Refining an antibody Fv against a DUF1834 family protein

The target is a DUF1834 family protein from Parabacteroides.

Target sequence: MKHILEAVMERLQEQVPDLRYIAEDWGQLDFYNDAPPVKFPCALISVSNIKFESQTAGTRWATMTILIRVADAPAVSGTMAAPEAYRNRAFAIFDLMDTIGNVLYAFGGDEFNELEQKTITHYSREDAIREYAMLFETEYAIDSE

Starting Fv, numbered sequentially along its heavy (H:) and light (L:) chains: VH: EVQLVESGGGLVQPGGSLRLSCAASEFSVSRYRMSWVRQAPGKGLEWVSVILALGYTNYADSVKGRFTISRDNSKNTLYLQMNSLRAEDTGVYYCARSSIIDGDYWGQGTLVTVSS VL: DIQMTQSPSSLSASVGDRVTITCQASQDVYLDLNWYQQKPGKAPKLLIFDITNLDTGVPSRFSASGSGTDFTFTISSLQPEDIATYYCHQDDFLSSTFGQGTRLEIK

Co-folded model of the target and the binder:
């Protein structure tokens, strides 16, 4: 479990250098006093679900759902009335999500299967933070010692 | 060792043009956020321009429309094309790779003097 | 653009004194707040990143704190080699801003 999260985080750090903050999600965007303790744009990684199955003799399998919250707080307007450079800044989060999807496409390791991208979901917030959730799925063997 | 070496500074008349270069070693300029920062004599640091790994660029308002940041990946070199130079553009120009993940690196600076 | 205002613009202090420099941002900068030291004729040197974290090799007499828009940099016991100009700095996705600097001198 831990190894899979570390592998994904290392992959993002190496292959998506314009992300300014990559961390496990411990509520940085949800529970803070003055301001979220992050840099933008960021990716916060968590395990949203693990489903345990028994598929083969002597081997137990788990299906892990990985959630990547991609967030940005651009200080500029993204309206069509704004200068093009301001609009491009406001929409950079989409280029980052495309990059994350491409970088994690079929990414796997010795102890986990290739990731499959499942969804991208927009979360509306009441503050200036823009957030999308990217969902990926992988499988791993539990008793493959 | 990561190194950044600026060159191309010199004396130029107002209205003139100059191109600064920043040669990088031990990393690819295409994979990092790269910046130009300047300092007028006896004054503070002023950010000038940035280029991201994604290729996005931006400029300080004081230089927008006159300066262009670029890079040549085959030469592993960052550039700053400075046009329509003014006296207030005089200063030492630094290139920098400011990555909190991979460390903070600055060149030695190159002097640009805009004077009649 | 974000404005960064440092206070004071200059100060003199004696060896062993506690020195405090403040920085105020025009808007929330989250963790994007750093402190640089610059000695005459040299490139700036990063001391503190992400508000509070000391860069490698930086003496423990340097510290910083703050959140949101208000930030403080402290030298707990001033040493002669600390003569320099100090800058707060914020680094956004596509922009960067330095404070105007605080020139520190030894009495």
């Amino acid at each position: 479990m831990k190894h899979i999260l570390e592998a994904v985080m290392e992959r993002l750090q190496e292959q998506v250098p314009d992300l300014r903050y990559i961390a496990e999600d411990w509520g940085q965007l949800d529970f803070y006093n003055d301001a979220p303790p992050v840099k933008f744009p960021c990716a916060l990684i968590s395990v949203s679900n693990i489903k345990f199955e028994s598929q083969t003799a002597g081997t137990r399998w788990a299906t892990m759902t990985i959630l990547i919250r991609v967030a940005d707080a651009p200080a500029v307007s993204g309206t069509m009335a704004a200068p093009e450079a301001y609009r491009n800044r406001a929409f950079a989060i989409f280029d980052l999500m495309d990059t994350i999807g491409n970088v994690l496409y079929a990414f796997g390791g010795d102890e986990f299967n290739e990731l499959e991208q499942k969804t991208i979901t927009h979360y509306s917030r009441e503050d200036a933070i823009r957030e999308y959730a990217m969902l990926f799925e992988t499988e791993y063997a539990i008793d493959s010692e | 060792e990561v190194q950044l070496v600026e060159s191309g500074g010199g004396l130029v008349q107002p209205g003139g043009s100059l191109r600064l270069s920043c040669a990088a070693s031990e990393f690819s300029v295409s994979r990092y956020r790269m910046s130009w920062v300047r300092q007028a004599p006896g004054k503070g640091l002023e950010w000038v321009s940035v280029i991201l790994a994604l290729g996005y660029t931006n400029y300080a308002d004081s230089v927008k429309g006159r300066f262009t940041i670029s890079r040549d990946n085959s030469k592993n070199t960052l550039y700053l094309q400075m046009n329509s130079l003014r006296a207030e553009d005089t200063g030492v120009y630094y290139c920098a790779r400011s990555s909190i993940i991979d460390g903070d690196y600055w060149g030695q600076g190159t002097l640009v003097t805009v004077s009649s | 653009d974000i404005q960064m205002t440092q206070s004071p613009s200059s100060l003199s202090a004696s060896v062993g004194d506690r020195v405090t420099i403040t920085c105020q941002a025009s808007q929330d900068v989250y963790l994007d707040l750093n402190w640089y030291q610059q000695k005459p004729g040299k490139a700036p040197k990063l001391l503190i990143f992400d508000i509070t974290n000391l860069d490698t090799g930086v003496p423990s007499r340097f510290s910083a704190s703050g959140s949101g828009t208000d930030f403080t940099f402290t030298i707990s016991s001033l040493q002669p080699e600390d003569i320099a100009t100090y800058y707060c700095h914020q680094d956004d996705f596509l922009s960067s801003t330095f404070g105007q600097g605080t020139r520190l001198e030894i009495k």

All structures and outcomes here are computed predictions, not laboratory measurements.

The first candidate is H:A53L + L:Y30F, with the starting design as parent. H:Ala53 rests on target Pro17 and hydrogen-bonds through its backbone to Asp18, while L:Tyr30 lies against Ala35, Pro36, Phe40 and Ala73 (unprefixed residues are always the target's). Versus the parent, the variant is predicted to be much the weaker binder. No reliable pose emerges, so crowding by the leucine and loss of the tyrosine hydroxyl both remain possible causes.

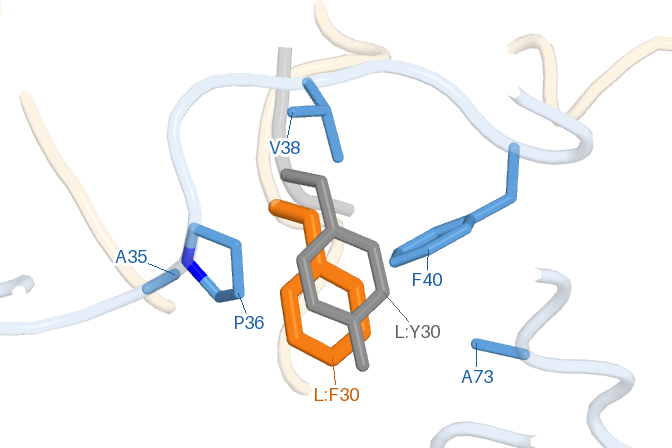
L:Y30F overlaid on the parent's pose near Ala35, Pro36, Phe40 and Ala73, with the old side chain gray, the new one orange and target residues blue. Dashes in these pictures mark polar contacts in a single prediction; the description keeps to bonds found in a majority of the models.

Next comes H:I100G + L:F93H. H:Ile100 has no lasting contact, whereas L:Phe93 touches Asp18, Arg20, Pro41, Arg89 and Ala92. In the model, this looks like a worse binder than the parent. Glycine only grazes Lys39, and histidine keeps just Pro41 and Arg89, suggesting that a polar ring suits this site less well.

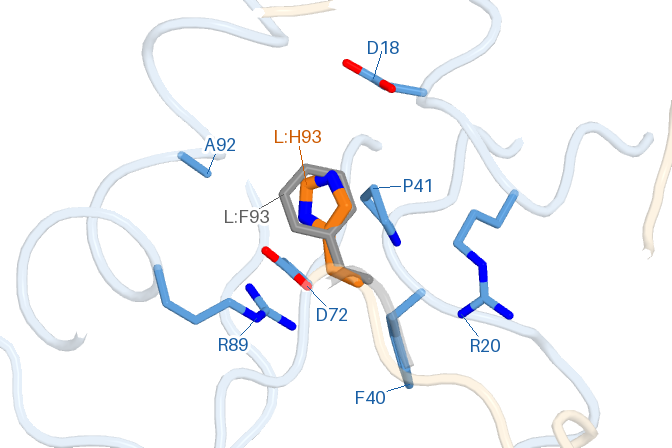
L:F93H with Asp18, Arg20, Pro41, Arg89 and Ala92.

L:F93Q + L:L94Q replaces the same phenylalanine and its neighbor, which leans on Arg89. The variant behaves as a severely compromised binder in the prediction. Its placement is uncertain, but two polar amides plausibly remove needed hydrophobic surface from CDR-L3.

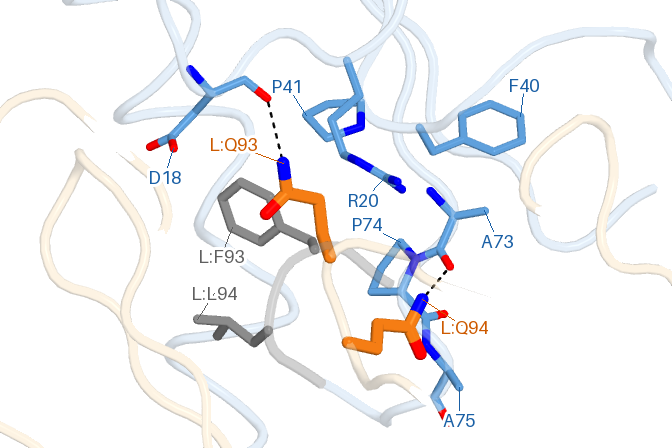
L:F93Q + L:L94Q with Asp18, Arg20, Phe40 and Pro41.

H:L52I + L:L94T alters leucines that touch Asp18 and Arg89, respectively. Versus the parent, the variant is predicted to be about an equally good binder. Both contacts survive, so these positions seem to tolerate branching near the backbone. The parent is retained.

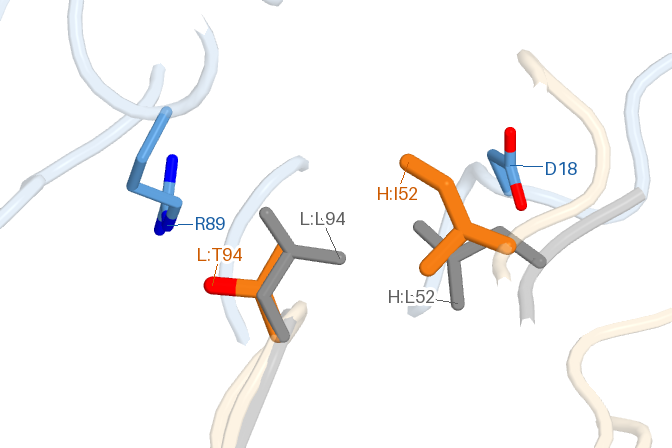
H:L52I + L:L94T with Asp18 and Arg89.

The next candidate is L:L31R + L:D50S. L:Leu31 nestles against Tyr21, Pro37 and Val38, with a backbone-to-backbone hydrogen bond to Val38, and L:Asp50 forms a salt bridge with Lys39. The modelled variant looks like a far worse binder and has no dependable pose. Putting a positive charge on a nonpolar patch near Lys39 while removing that lysine's acidic partner is a likely cause.

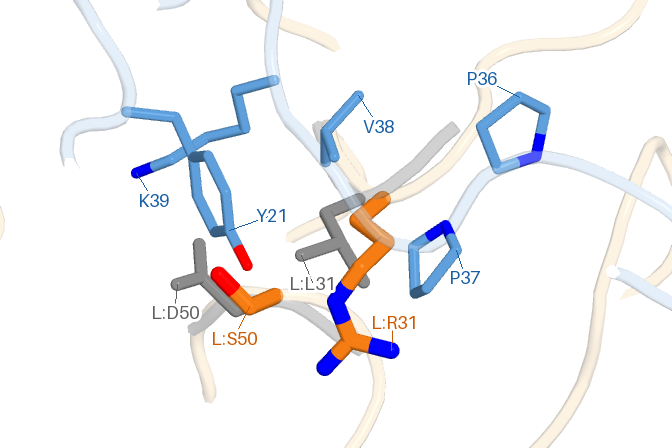
L:L31R + L:D50S overlaid on the parent's pose near Tyr21, Pro37, Val38 and Lys39.

H:D102E + L:F93Y lengthens an aspartate with no steady contact and adds a hydroxyl to the ring between Asp18 and Arg89. Computationally, it behaves as a compromised binder. Tyrosine keeps the phenylalanine's contacts and adds a hydrogen bond to Asp18, while glutamate remains unengaged. The contacts do not explain the decline.

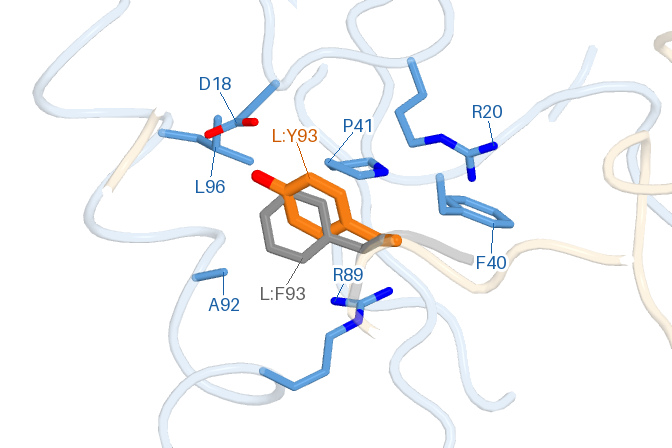
L:F93Y with Asp18, Arg20, Pro41, Arg89 and Ala92.

In H:L54M + L:L31K, the heavy-chain leucine touches Asp18 and Leu96 and bonds to Asp18 through its backbone; the light-chain one covers Tyr21, Pro37 and Val38. Versus the parent, the variant is expected to bind far more weakly. The model cannot place it with confidence. A positive charge at L:31 is again suspect, although the methionine may contribute.

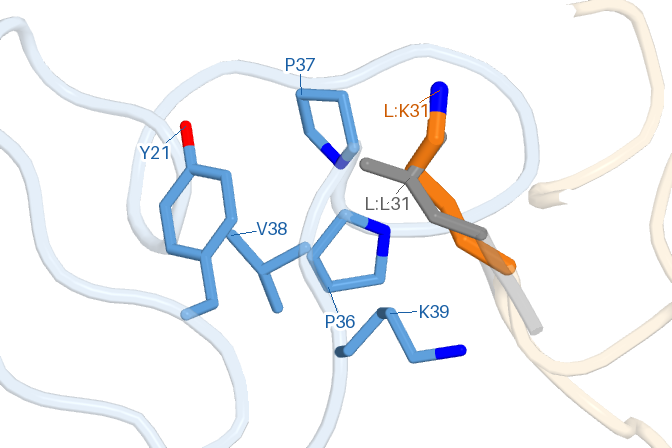
L:L31K with Tyr21, Pro37, Val38 and Lys39.

H:Y56I + L:L31V shortens that light-chain leucine and replaces a tyrosine that lies along Asn88, Ala92 and Asp95, hydrogen-bonding to the last. The prediction looks like that of a much worse binder, with no trustworthy pose. Isoleucine cannot supply the hydrogen bond, and valine may be too short for the patch around Pro37.

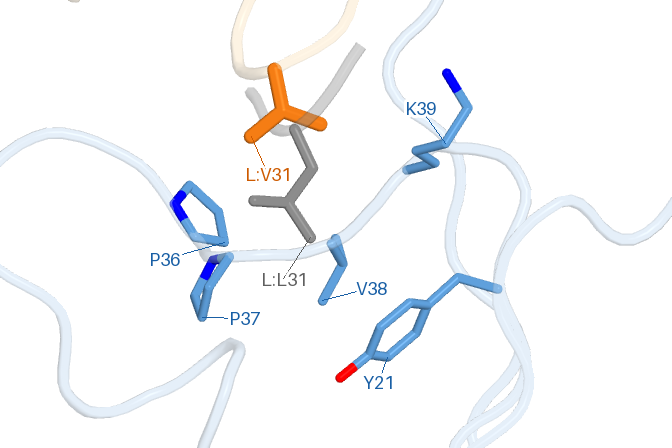
L:L31V with Tyr21, Pro37 and Val38.

L:Y30R + L:D92R replaces the ring against Pro36 and Phe40 and an aspartate salt-bridged to Arg89. The variant behaves as a badly compromised binder in the model. No pose is convincing, but repulsion from Arg89 and a charge on a nonpolar surface are both likely penalties.

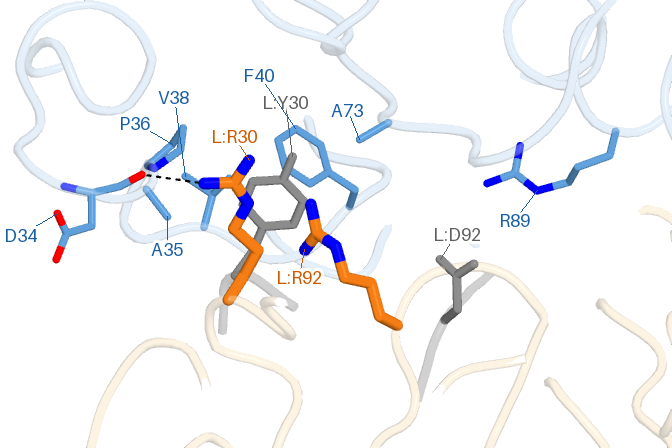
L:Y30R + L:D92R with Ala35, Pro36, Phe40, Ala73 and Arg89.

H:I101Q + L:F93L changes an isoleucine touching Gln13 and the phenylalanine between Asp18 and Arg89. Versus the parent, this is predicted to be the stronger binder, and it becomes the new parent. Glutamine stays on Gln13, and leucine holds Asp18, Pro41 and Arg89. L:Leu94 gains Asn88, while H:Tyr56 loses Ala92. Position L:93 appears to need hydrophobicity rather than a ring, though the gain could equally come from the amide suiting polar Gln13.

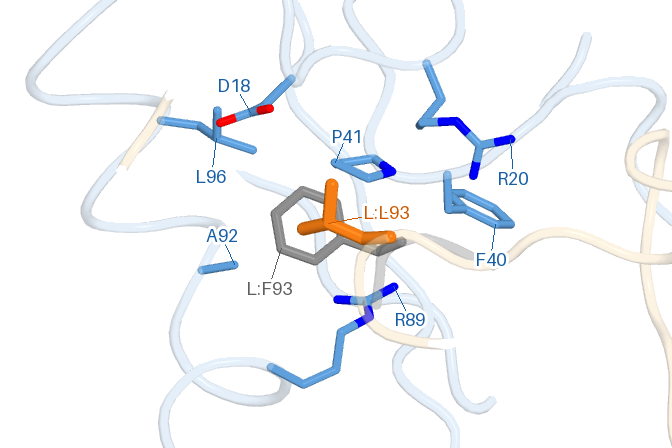
L:F93L with Asp18, Arg20, Pro41 and Arg89.

H:Y56L + L:Y30V replaces two tyrosines, one on Asn88 and Asp95, the other on Ala35, Pro36, Phe40 and Ala73. The computed variant looks like a worse binder than its parent. Leucine reaches only Ala92, and valine only Ala35. L:Leu31 also loses Tyr21 and its bond to Val38, and L:Ser67 its hydrogen bond to Asp34, suggesting that the ring at L:30 helps seat the surrounding light chain.

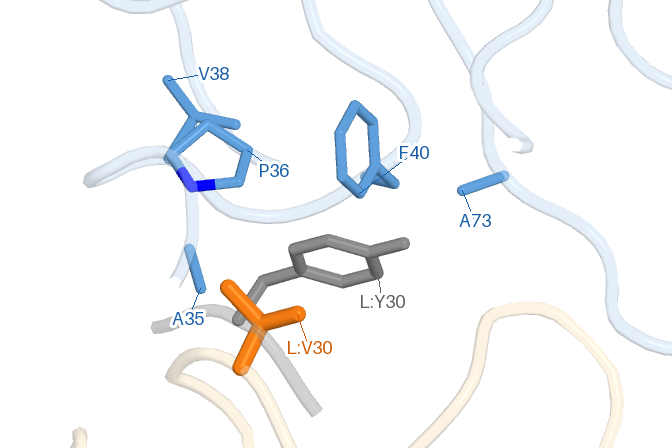
L:Y30V with Ala35, Pro36, Phe40 and Ala73.

H:Y56N + H:Q101Y changes the tyrosine bonded to Asp95 and the glutamine touching Gln13. It behaves as a compromised binder in the prediction. The new tyrosine keeps Gln13 and hydrogen-bonds to the Ile22 backbone. Asparagine preserves the Asp95 bond but no longer lies against Asn88 or Asp95, so a hydrogen bond alone may be insufficient at H:56.

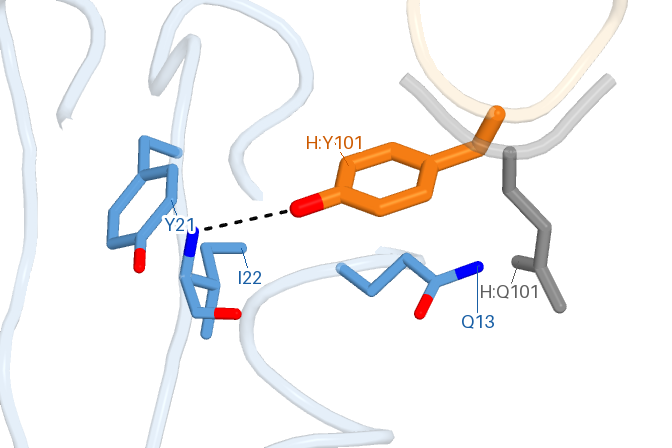
H:Q101Y with Gln13, Tyr21 and Ile22.

L:Y30I + L:L31V alters the adjacent residues that together cover Ala35 through Val38. Versus the parent, the variant is predicted to be by far the weaker binder. Its pose is unresolved; smaller, beta-branched side chains probably fill this surface poorly.

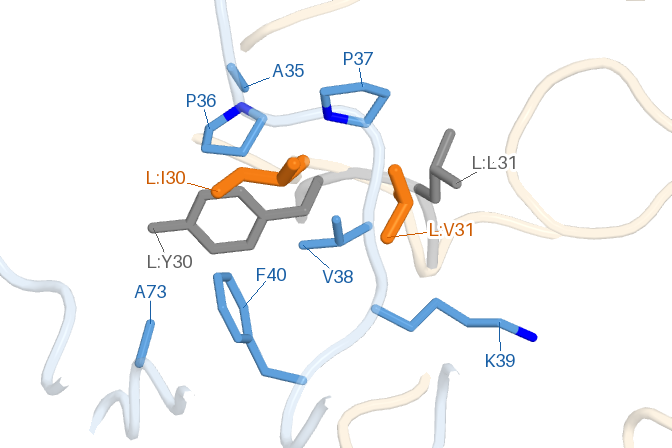
L:Y30I + L:L31V overlaid on the parent's pose near Pro36, Pro37, Val38 and Phe40.

In H:L52I + L:L94M, the old leucines touch Asp18 and the pair Asn88 and Arg89, respectively. The modelled variant looks like a better binder and becomes the parent. Both positions keep their partners, while H:Ile100 gains Lys39 and H:Leu54 packs less against Asp18. Flexible methionine may fit better along Asn88 and Arg89, but neither replacement is tested alone.

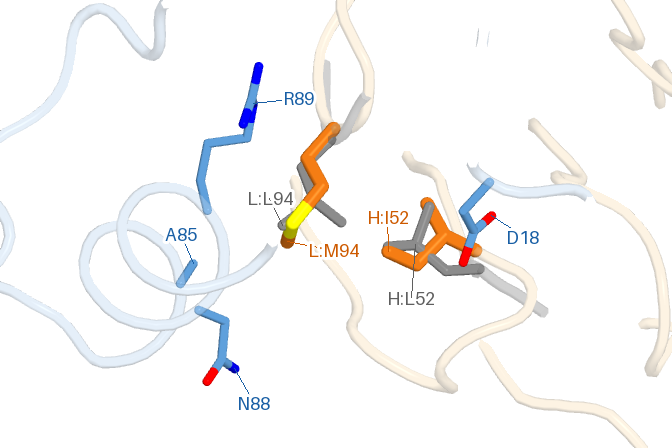
H:L52I + L:L94M with Asp18, Asn88 and Arg89.

H:I100R + L:D28V replaces the isoleucine now touching Lys39 and an aspartate that only brushes Asp34 and Ala35. It behaves as an improved binder in the model, and both replacements are carried forward. Arginine lies against Gln13 and Arg20 and hydrogen-bonds to the backbone of Gln13, Pro17 and Leu19; valine merely skims Ala35. The guanidinium's fit to backbone carbonyls is a plausible reason, although removing a negative charge near Asp34 may also help.

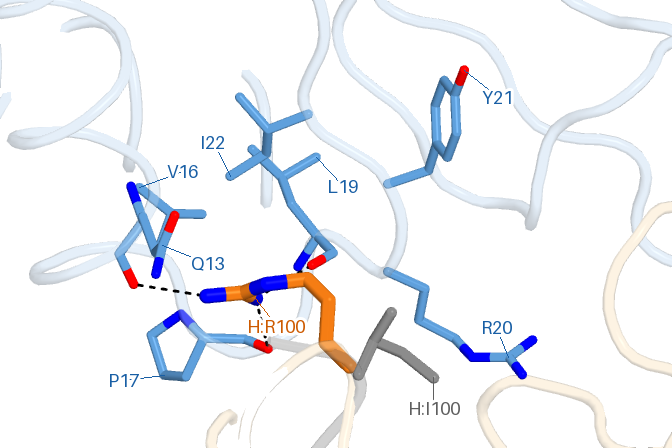
H:I100R with Gln13, Pro17, Leu19 and Arg20.

H:L54E + H:R100F replaces that backbone-bonded arginine and the leucine resting on Asp18, Asp95 and Leu96. Versus the parent, the variant is expected to be the weaker binder. Phenylalanine finds no stable contact, and glutamate keeps the backbone bond to Asp18 but brings its charge close to both aspartates. Lost hydrogen bonds and repulsion could each be responsible.

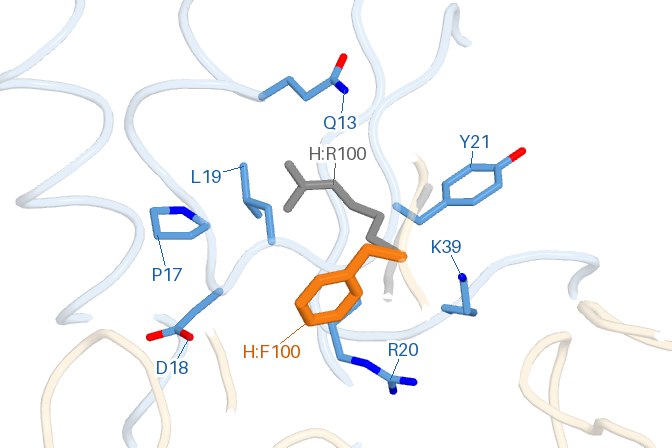
H:R100F with Gln13, Pro17, Leu19 and Arg20.

H:L54R + H:Y56R changes the same leucine and the tyrosine on Asn88 and Asp95. In the prediction, it looks like a worse binder than the parent. Both arginines form salt bridges with Asp95, and H:Arg54 hydrogen-bonds to Thr99 but no longer touches Leu96. Two neighboring charges sharing one aspartate may not repay the lost hydrophobic packing.

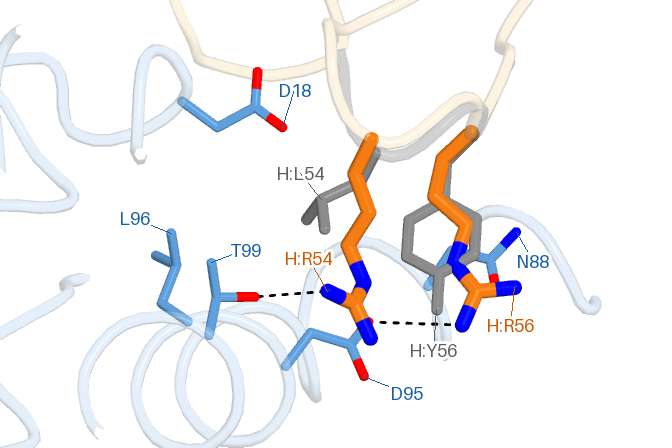
H:L54R + H:Y56R with Asp18, Asn88, Asp95, Leu96 and Thr99.

The best design overall carries H:L52I + H:I100R + H:I101Q + L:D28V + L:F93L + L:L94M. It has a confidently modelled interface and is predicted to bind far better than the start.

Final Fv: VH: EVQLVESGGGLVQPGGSLRLSCAASEFSVSRYRMSWVRQAPGKGLEWVSVIIALGYTNYADSVKGRFTISRDNSKNTLYLQMNSLRAEDTGVYYCARSSRQDGDYWGQGTLVTVSS VL: DIQMTQSPSSLSASVGDRVTITCQASQVVYLDLNWYQQKPGKAPKLLIFDITNLDTGVPSRFSASGSGTDFTFTISSLQPEDIATYYCHQDDLMSSTFGQGTRLEIK

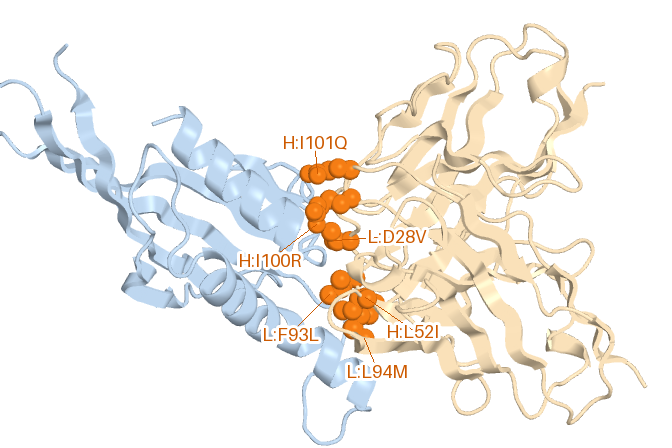
The final complex, with the target pale blue, the binder pale orange and side chains that differ from the start as orange spheres.

For this target, the predictions favor tyrosine at L:30 and leucine at L:31 on the nonpolar surface around Pro36, Pro37 and Phe40, and hydrophobic leucine and methionine at L:93 and L:94 beside Arg89. Aspartates answer the target's positive charges: L:Asp32 and L:Asp91 at Arg20, L:Asp50 at Lys39 and L:Asp92 at Arg89. On the heavy chain, the favored arrangement has alanine at H:53 on Pro17, leucine at H:54 on Leu96, tyrosine at H:56 to both pack against and bond to Asp95, arginine at H:100 for the backbone from Gln13 to Leu19, and glutamine at H:101 bonding to Gln13.

Because replacements come in pairs, these preferences are inferences. The predictions argue against smaller or positively charged residues at L:30 and L:31, polar groups at L:93, either charge at H:54, and removal of the acids facing Lys39 and Arg89. They also caution against trading close packing for extra salt bridges.